# Fitting a minibinder to a sigma-70 factor

The site on this Bacteroidales RNA polymerase sigma-70 factor mixes oily and charged side chains along its helices. A binder has to cover the nonpolar surface without stripping water from charges that it leaves unpaired. All structures and outcomes here are computed predictions, untested by experiment.

Target sequence: MPEIHPDKVLMIAIGNNDYISYNKLFDRYYGRLCQYVYSLLMDRNDAEDVVQELFLNLWKNRGRIEIKENVSGYLYRMAKHLALNFIRSKVQTGSLSENQDLLLLSYEDNQLETEEFRIALYDCIDHLPDRSREVLLLHRVKGLKQKEISEKLSISVKTIKNQIWMSLQKLKECLEMKEV

Starting binder: QTLIEMTREAVEIAKTMGNARLLFSTMYERAFVLKEEVDADPGNEEVEEEFDQAMDDTLDHLFKAVDSNQ

Modelled complex:
Amino acid sequence: MPEIHPDKVLMIAIGNNDYISYNKLFDRYYGRLCQYVYSLLMDRNDAEDVVQELFLNLWKNRGRIEIKENVSGYLYRMAKHLALNFIRSKVQTGSLSENQDLLLLSYEDNQLETEEFRIALYDCIDHLPDRSREVLLLHRVKGLKQKEISEKLSISVKTIKNQIWMSLQKLKECLEMKEV
Amino acid sequence: QTLIEMTREAVEIAKTMGNARLLFSTMYERAFVLKEEVDADPGNEEVEEEFDQAMDDTLDHLFKAVDSNQ
């Protein structure tokens, strides 16, 4: 039996006006999408603004969205698109960009392979166990050294090294299953 | 030419090819080879340091930019 991903179930329900499923999707992805958009904008408030706009557009256009297989990848591609529009100009006004962004997901560019890899990477990070993801992101996104993470989380440096290694193994396996 | 040396050369070649996914896979395989050597020779500080560096290199590649606090 093909397995239906829980996120696809949520998206189908959202398309049928299920606000509870919308809240579940928001809770699942808000923090992770903010971390991804932060990596693009290097400003936390701007990243939160972009992600909030993403979810507003998702709800407003919920009956028009066709998501076939990969909800996480869709969300990260939307986040990238909105982040780039945020950088480029607010002069164009957000309402036109908001109404059309979800319909433009077929957009292609010449730097596709590297950015598709980054999207796939953050998707795979989202599927790590919570502790492993926390350690990885503290180490690489926030720049904390292993000893600092050890003190912050009250776990040994040996455990942190093991969790980083396990995270790399899981990321390798996850990325191999995706064709980006 | 040892297996560890071969993985080091493979990473250097992959760096020239401009394929981020290939480079990650190649870096991971080097880290895996080093991990097996660490497990086979516990307490070898030189191999452990090389493994730690290979993990750091792989993470640096995955994120492309090191946090501005570095």

Every swap is in the binder, and each variant is built from the running best and compared with it.

## Asparagine 69 to glutamate

Binder Asn69 lies in the terminal loop, with no lasting target contact. With glutamate there, the binder is predicted to bind about as before. Glu69 finds no partner either, which probably explains why. The starting design remains the running best.

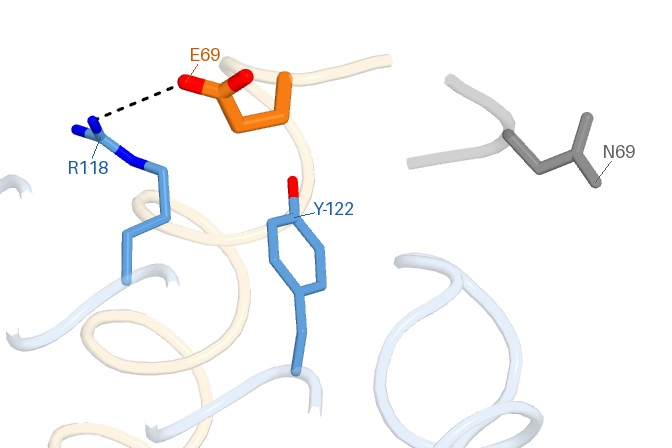
Asparagine 69 (gray) to glutamate (orange), with target Arg118 and Tyr122 in blue. Dashes in these pictures mark polar contacts in a single prediction; the text follows the consensus of the predictions, so the two can differ.

## Tyrosine 28 to phenylalanine, methionine 55 to leucine, leucine 62 to alanine

On binder helix 2, Tyr28 rests against target Trp165, Leu168, Gln169 and Lys172. On helix 3, Met55 meets target Trp165 and Leu168, and Leu62 meets target Phe117 and Leu121.

With these swaps in place, the modelled binder roughly matches the running best, and none is kept. The pose shifts: Leu55 meets target Ile164 and Trp165, and Ala62 only grazes Leu121. Phe28 keeps tyrosine's partners, suggesting that the hydroxyl is dispensable.

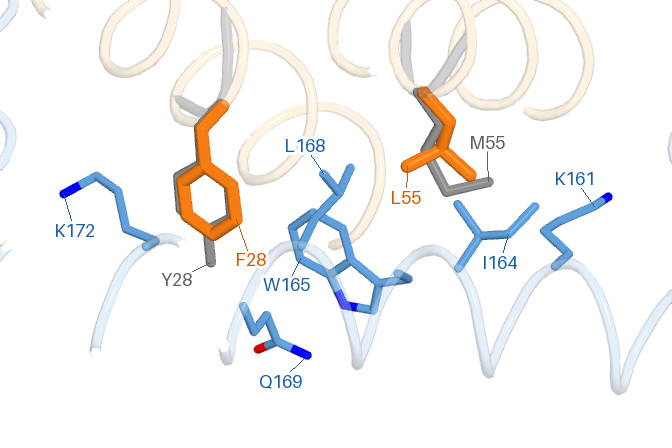
Tyrosine 28 to phenylalanine and methionine 55 to leucine, with target Ile164, Trp165, Leu168 and Lys172.

## Aspartate 56 to glutamate

Binder Asp56, on helix 3, forms a salt bridge with target Arg140. The model says this swap strengthens the interface, and it is carried forward. Glu56 keeps the bridge and adds hydrogen bonds to target His139 and Gln146. Its extra methylene probably brings the same charge within reach of more partners.

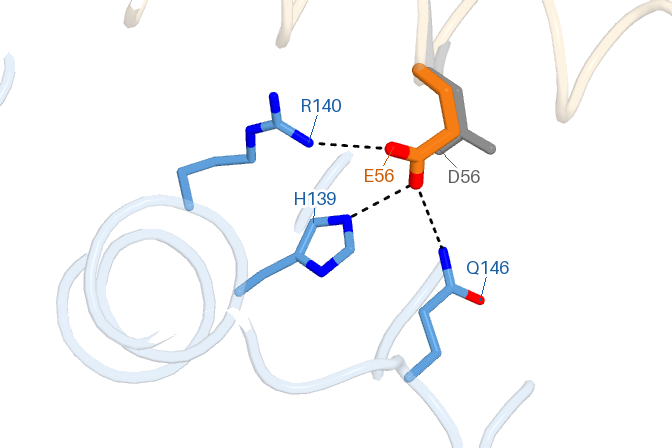
Aspartate 56 to glutamate, with target His139, Arg140 and Gln146.

## Tyrosine 28 to glutamate, glutamate 56 to threonine, aspartate 60 to leucine

Binder Tyr28 lies against target Trp165, while Glu56 and Asp60 on helix 3 pair with target Arg140. The variant is predicted to bind less readily and is dropped. In a shifted pose, Glu28 loses target Trp165 and Gln169, and neither Thr56 nor Leu60 can form a salt bridge. Binder Asp67 picks up Arg140, apparently without making up the loss.

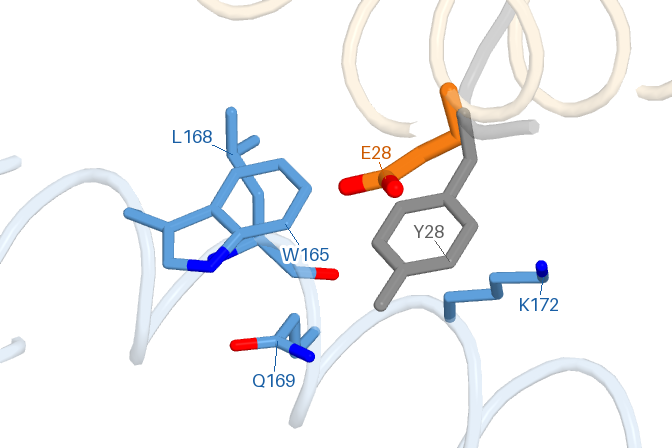
Tyrosine 28 to glutamate, with target Trp165, Leu168, Gln169 and Lys172.

## Tyrosine 28 to tryptophan, glutamate 56 to leucine, aspartate 60 to glutamate

These swaps again replace the ring beside target Trp165 and the acids facing target Arg140. With them in place, the modelled binder underperforms the running best, which stands. Trp28 keeps tyrosine's partners, but Leu56 merely brushes target His139 and Gln146, and Glu60 makes no stable contact. The lost polar bonds are a likely cause, though no swap is isolated.

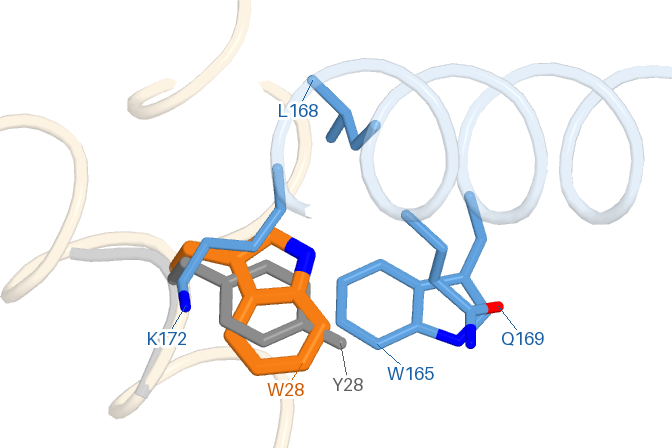
Tyrosine 28 to tryptophan, with target Trp165, Leu168, Gln169 and Lys172.

## Arginine 21 to lysine, phenylalanine 32 to lysine, valine 66 to leucine

On binder helix 2, Arg21 touches target Phe117, pairs with Glu179 and hydrogen-bonds to the Leu175 backbone. Binder Phe32 leans on target Trp165, while Val66 on helix 3 has no regular partner.

The model predicts a stronger interface, and all three swaps are kept. The pose shifts, Lys21 loses the backbone bond, and Lys32 still meets Trp165. Leu66 nestles against target Leu121 and Tyr122, its backbone hydrogen-bonding to Arg118 and Tyr122. This added foothold plausibly helps, but the gain belongs to the set.

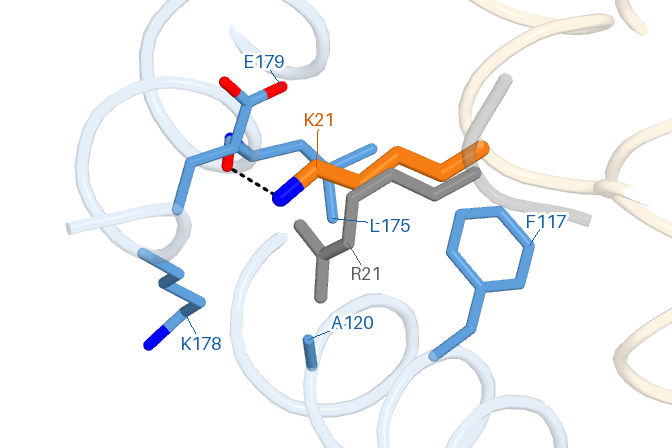
Arginine 21 to lysine, with target Phe117, Leu175 and Glu179.

## Tyrosine 28 to valine, phenylalanine 51 to methionine, asparagine 69 to leucine

Binder Tyr28 and, from helix 3, Phe51 both contact target Trp165, while Asn69 is free. This variant is expected to bind far less readily and is discarded. Met51 retains Trp165 and Leu69 reaches target Arg118, but Val28 touches only target Lys172. The binder shifts, breaking the bridge from its Glu56 to target Arg140. Valine may be too short to replace the ring.

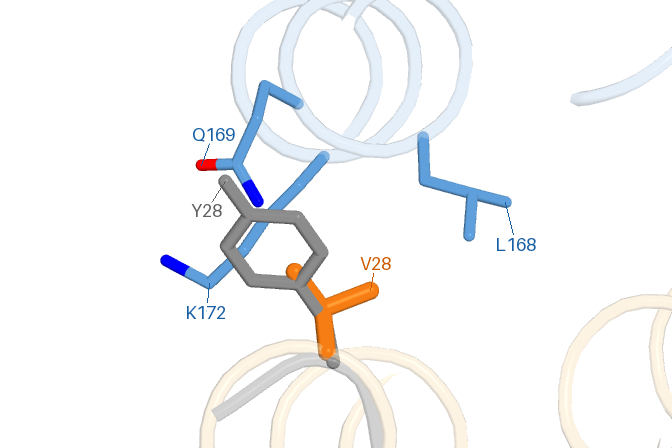
Tyrosine 28 to valine, with target Leu168, Gln169 and Lys172.

## Methionine 55 to arginine, leucine 62 to tyrosine, asparagine 69 to glutamate

Binder Met55 covers target Trp165 and Leu168, Leu62 covers target Leu121, and Asn69 is unengaged. With these swaps, the prediction falls far below the running best, so none is kept. The model cannot place the binder reliably, leaving its contacts unknown. Glu69 alone made little difference earlier, so suspicion falls on putting a charge at 55 or a bulky ring at 62 against nonpolar surface.

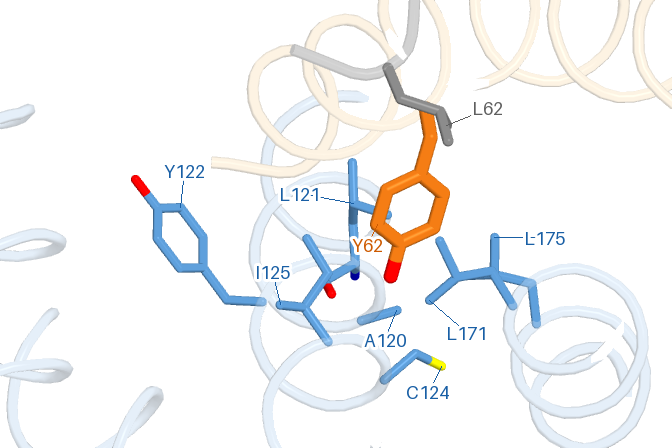
Leucine 62 to tyrosine, laid onto the earlier pose, with target Leu121, Ile125 and Leu171.

## Tyrosine 28 to isoleucine, glutamate 29 to glutamine, leucine 66 to arginine

Binder Tyr28 spans target Trp165 to Lys172, its neighbor Glu29 grazes that lysine, and Leu66 sits on target Leu121 and Tyr122. The model says these swaps weaken the interface, and they are dropped. Ile28 loses target Trp165 and Gln169, and Gln29 has no lasting contact. Arg66 finds hydrogen bonds to target Ser39, Leu40 and Tyr107, but lies near target Arg118. Lost packing and charge repulsion could both contribute.

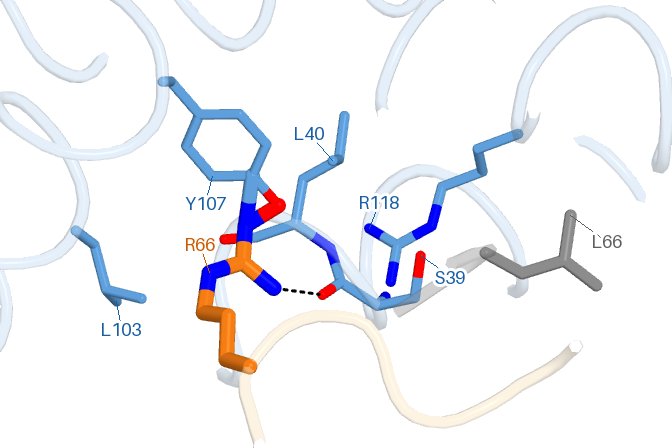
Leucine 66 to arginine, with target Ser39, Leu40, Tyr107 and Arg118.

## Glutamate 56 to histidine, phenylalanine 63 to methionine, serine 68 to tryptophan

Binder Glu56 engages target His139 and Arg140, and Phe63 on helix 3 covers target Leu136, Leu137, Arg140 and Val141. In the binder's tail, Ser68 skims target Ser39, Tyr107 and Arg118.

The variant is predicted to bind less readily and is set aside. His56 bonds to His139 but lacks the salt bridge, and Met63 retains only Arg140. These losses seem to outweigh Trp68's packing against target Gln35, Ser39 and Arg118.

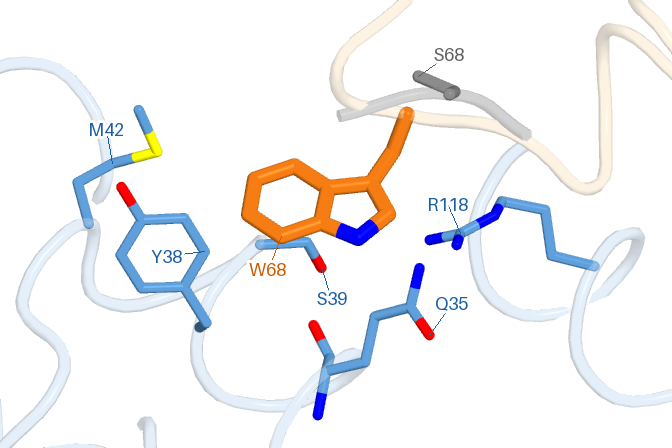
Serine 68 to tryptophan, with target Gln35, Ser39 and Arg118.

## Lysine 21 to arginine

Binder Lys21 touches target Phe117 and pairs with target Glu179. With arginine in place, the modelled binder is about level with the running best, so lysine stays. Arg21 lies against the same residues without the salt bridge, suggesting that either long, basic side chain serves.

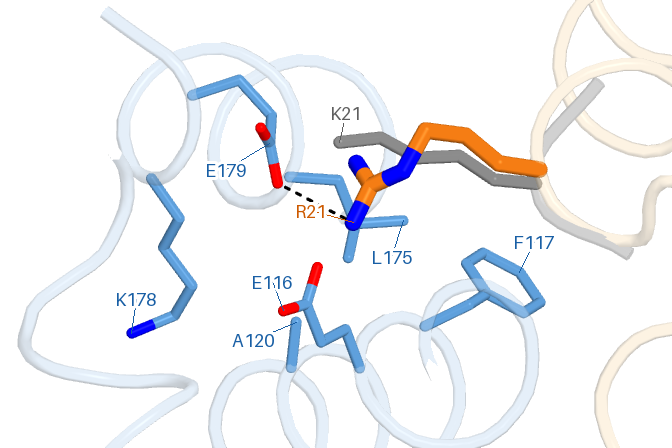
Lysine 21 to arginine, with target Phe117 and Glu179.

## Lysine 21 to arginine, alanine 65 to valine, aspartate 67 to phenylalanine

Binder Lys21 and, on helix 3, Ala65 both touch target Phe117. Ala65's backbone also bonds to target Arg118, while binder Asp67 has no settled partner.

The model says the swaps strengthen the interface, making this the running best. Val65 adds packing against target Arg118 and Leu121, and Phe67 reaches target Gln35 and Val141. Arg21 pairs with target Glu179 and bonds to the Leu175 backbone. Since arginine alone changed little, the larger nonpolar side chains probably drive the gain.

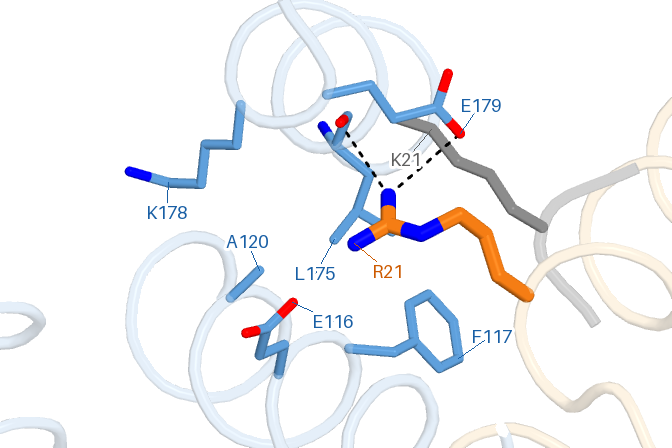
Lysine 21 to arginine, with target Phe117, Leu175 and Glu179.

## Tyrosine 28 to asparagine, leucine 59 to aspartate, leucine 66 to valine

Binder Tyr28 adjoins target Trp165, and Leu59 on helix 3 sits among target Leu136, Arg140, Ile164 and Leu168. Binder Leu66 now covers target Leu121, Tyr122 and Ile125.

Predicted binding is far poorer, and the variant is discarded. Asn28 hydrogen-bonds to target Gln169 and Asp59 pairs with Arg140, but both lose their hydrophobic partners, and Val66 keeps only Leu121. The new polar bonds apparently cannot repay the lost packing.

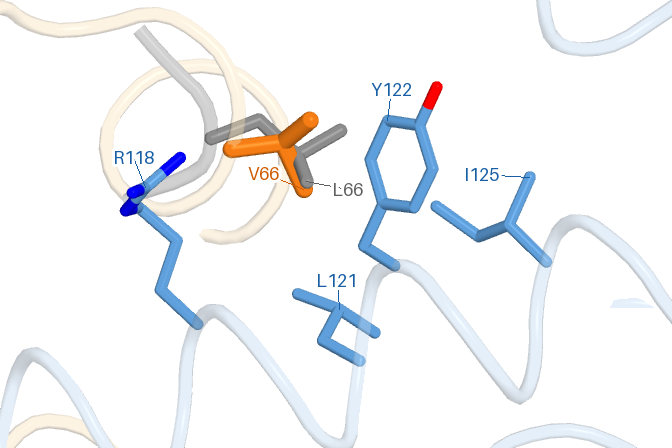
Leucine 66 to valine, with target Leu121, Tyr122 and Ile125.

## Alanine 31 to leucine, leucine 62 to isoleucine, asparagine 69 to alanine

Binder Ala31 (helix 2), Leu62 and Asn69 touch target Trp165, Leu121 and Met42, respectively. With these swaps, the modelled binder roughly matches the running best, which is retained. Leu31 and Ile62 keep the same partners, perhaps explaining the tie, while Ala69 moves to target Arg118.

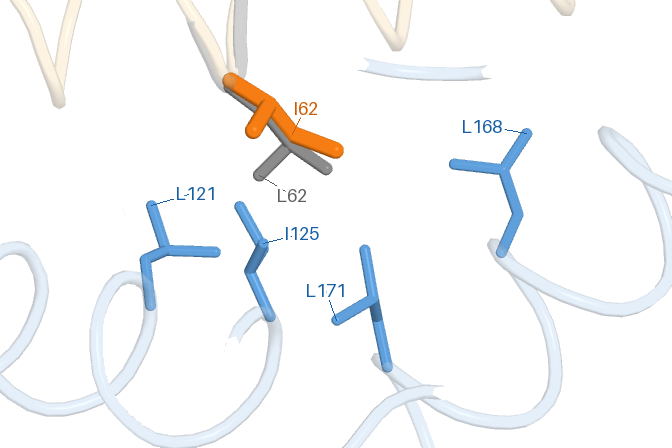
Leucine 62 to isoleucine, with target Leu121, Ile125 and Leu168.

## Asparagine 19 to threonine, aspartate 52 to histidine, aspartate 60 to glycine

Binder Asn19, in a loop, grazes target Glu113. On helix 3, Asp52 and Asp60 form salt bridges with target Lys161 and Arg140, respectively. The model predicts a weaker interface, and the swaps are dropped. Thr19 rests on Glu113, His52 hydrogen-bonds to Lys161, and Gly60 hardly reaches Arg140. Lost charge pairing is a likely cause, and glycine may also loosen the helix.

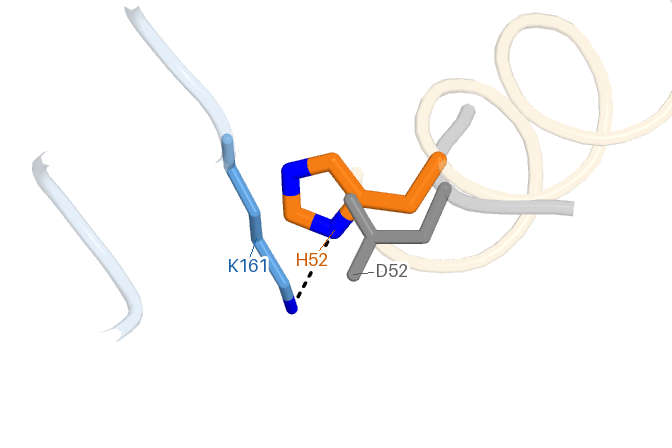
Aspartate 52 to histidine, with target Lys161.

## What the target asks of a binder

The best design overall is predicted to bind far better than the start. It carries phenylalanine 32 to lysine, aspartate 56 to glutamate, alanine 65 to valine, valine 66 to leucine and aspartate 67 to phenylalanine.

Final binder: QTLIEMTREAVEIAKTMGNARLLFSTMYERAKVLKEEVDADPGNEEVEEEFDQAMEDTLDHLFKVLFSNQ

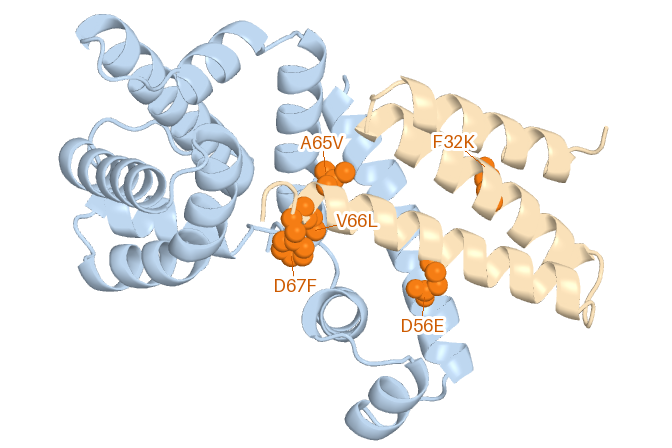
The final complex, with the target pale blue, the binder pale orange and the changed side chains as orange spheres.

The predictions favor a nonpolar center: an aromatic ring at binder position 28, with Met55 and Leu59, around target Trp165 and Leu168. They favor extending that packing through binder Phe63, Val65, Leu66 and Phe67 toward target Leu121, Tyr122 and Val141. Alongside it they favor acids, with binder Asp52 facing target Lys161 and binder Glu56 and Asp60 facing target Arg140. Only Glu56's benefit is isolated, and the rest is inferred from grouped swaps.

Binder position 21 accepts lysine or arginine, and position 69 appears tolerant. The predictions argue against removing the ring at 28, giving up those salt bridges, placing a charge at 55, 59 or 66, and possibly adding a bulky ring at 62.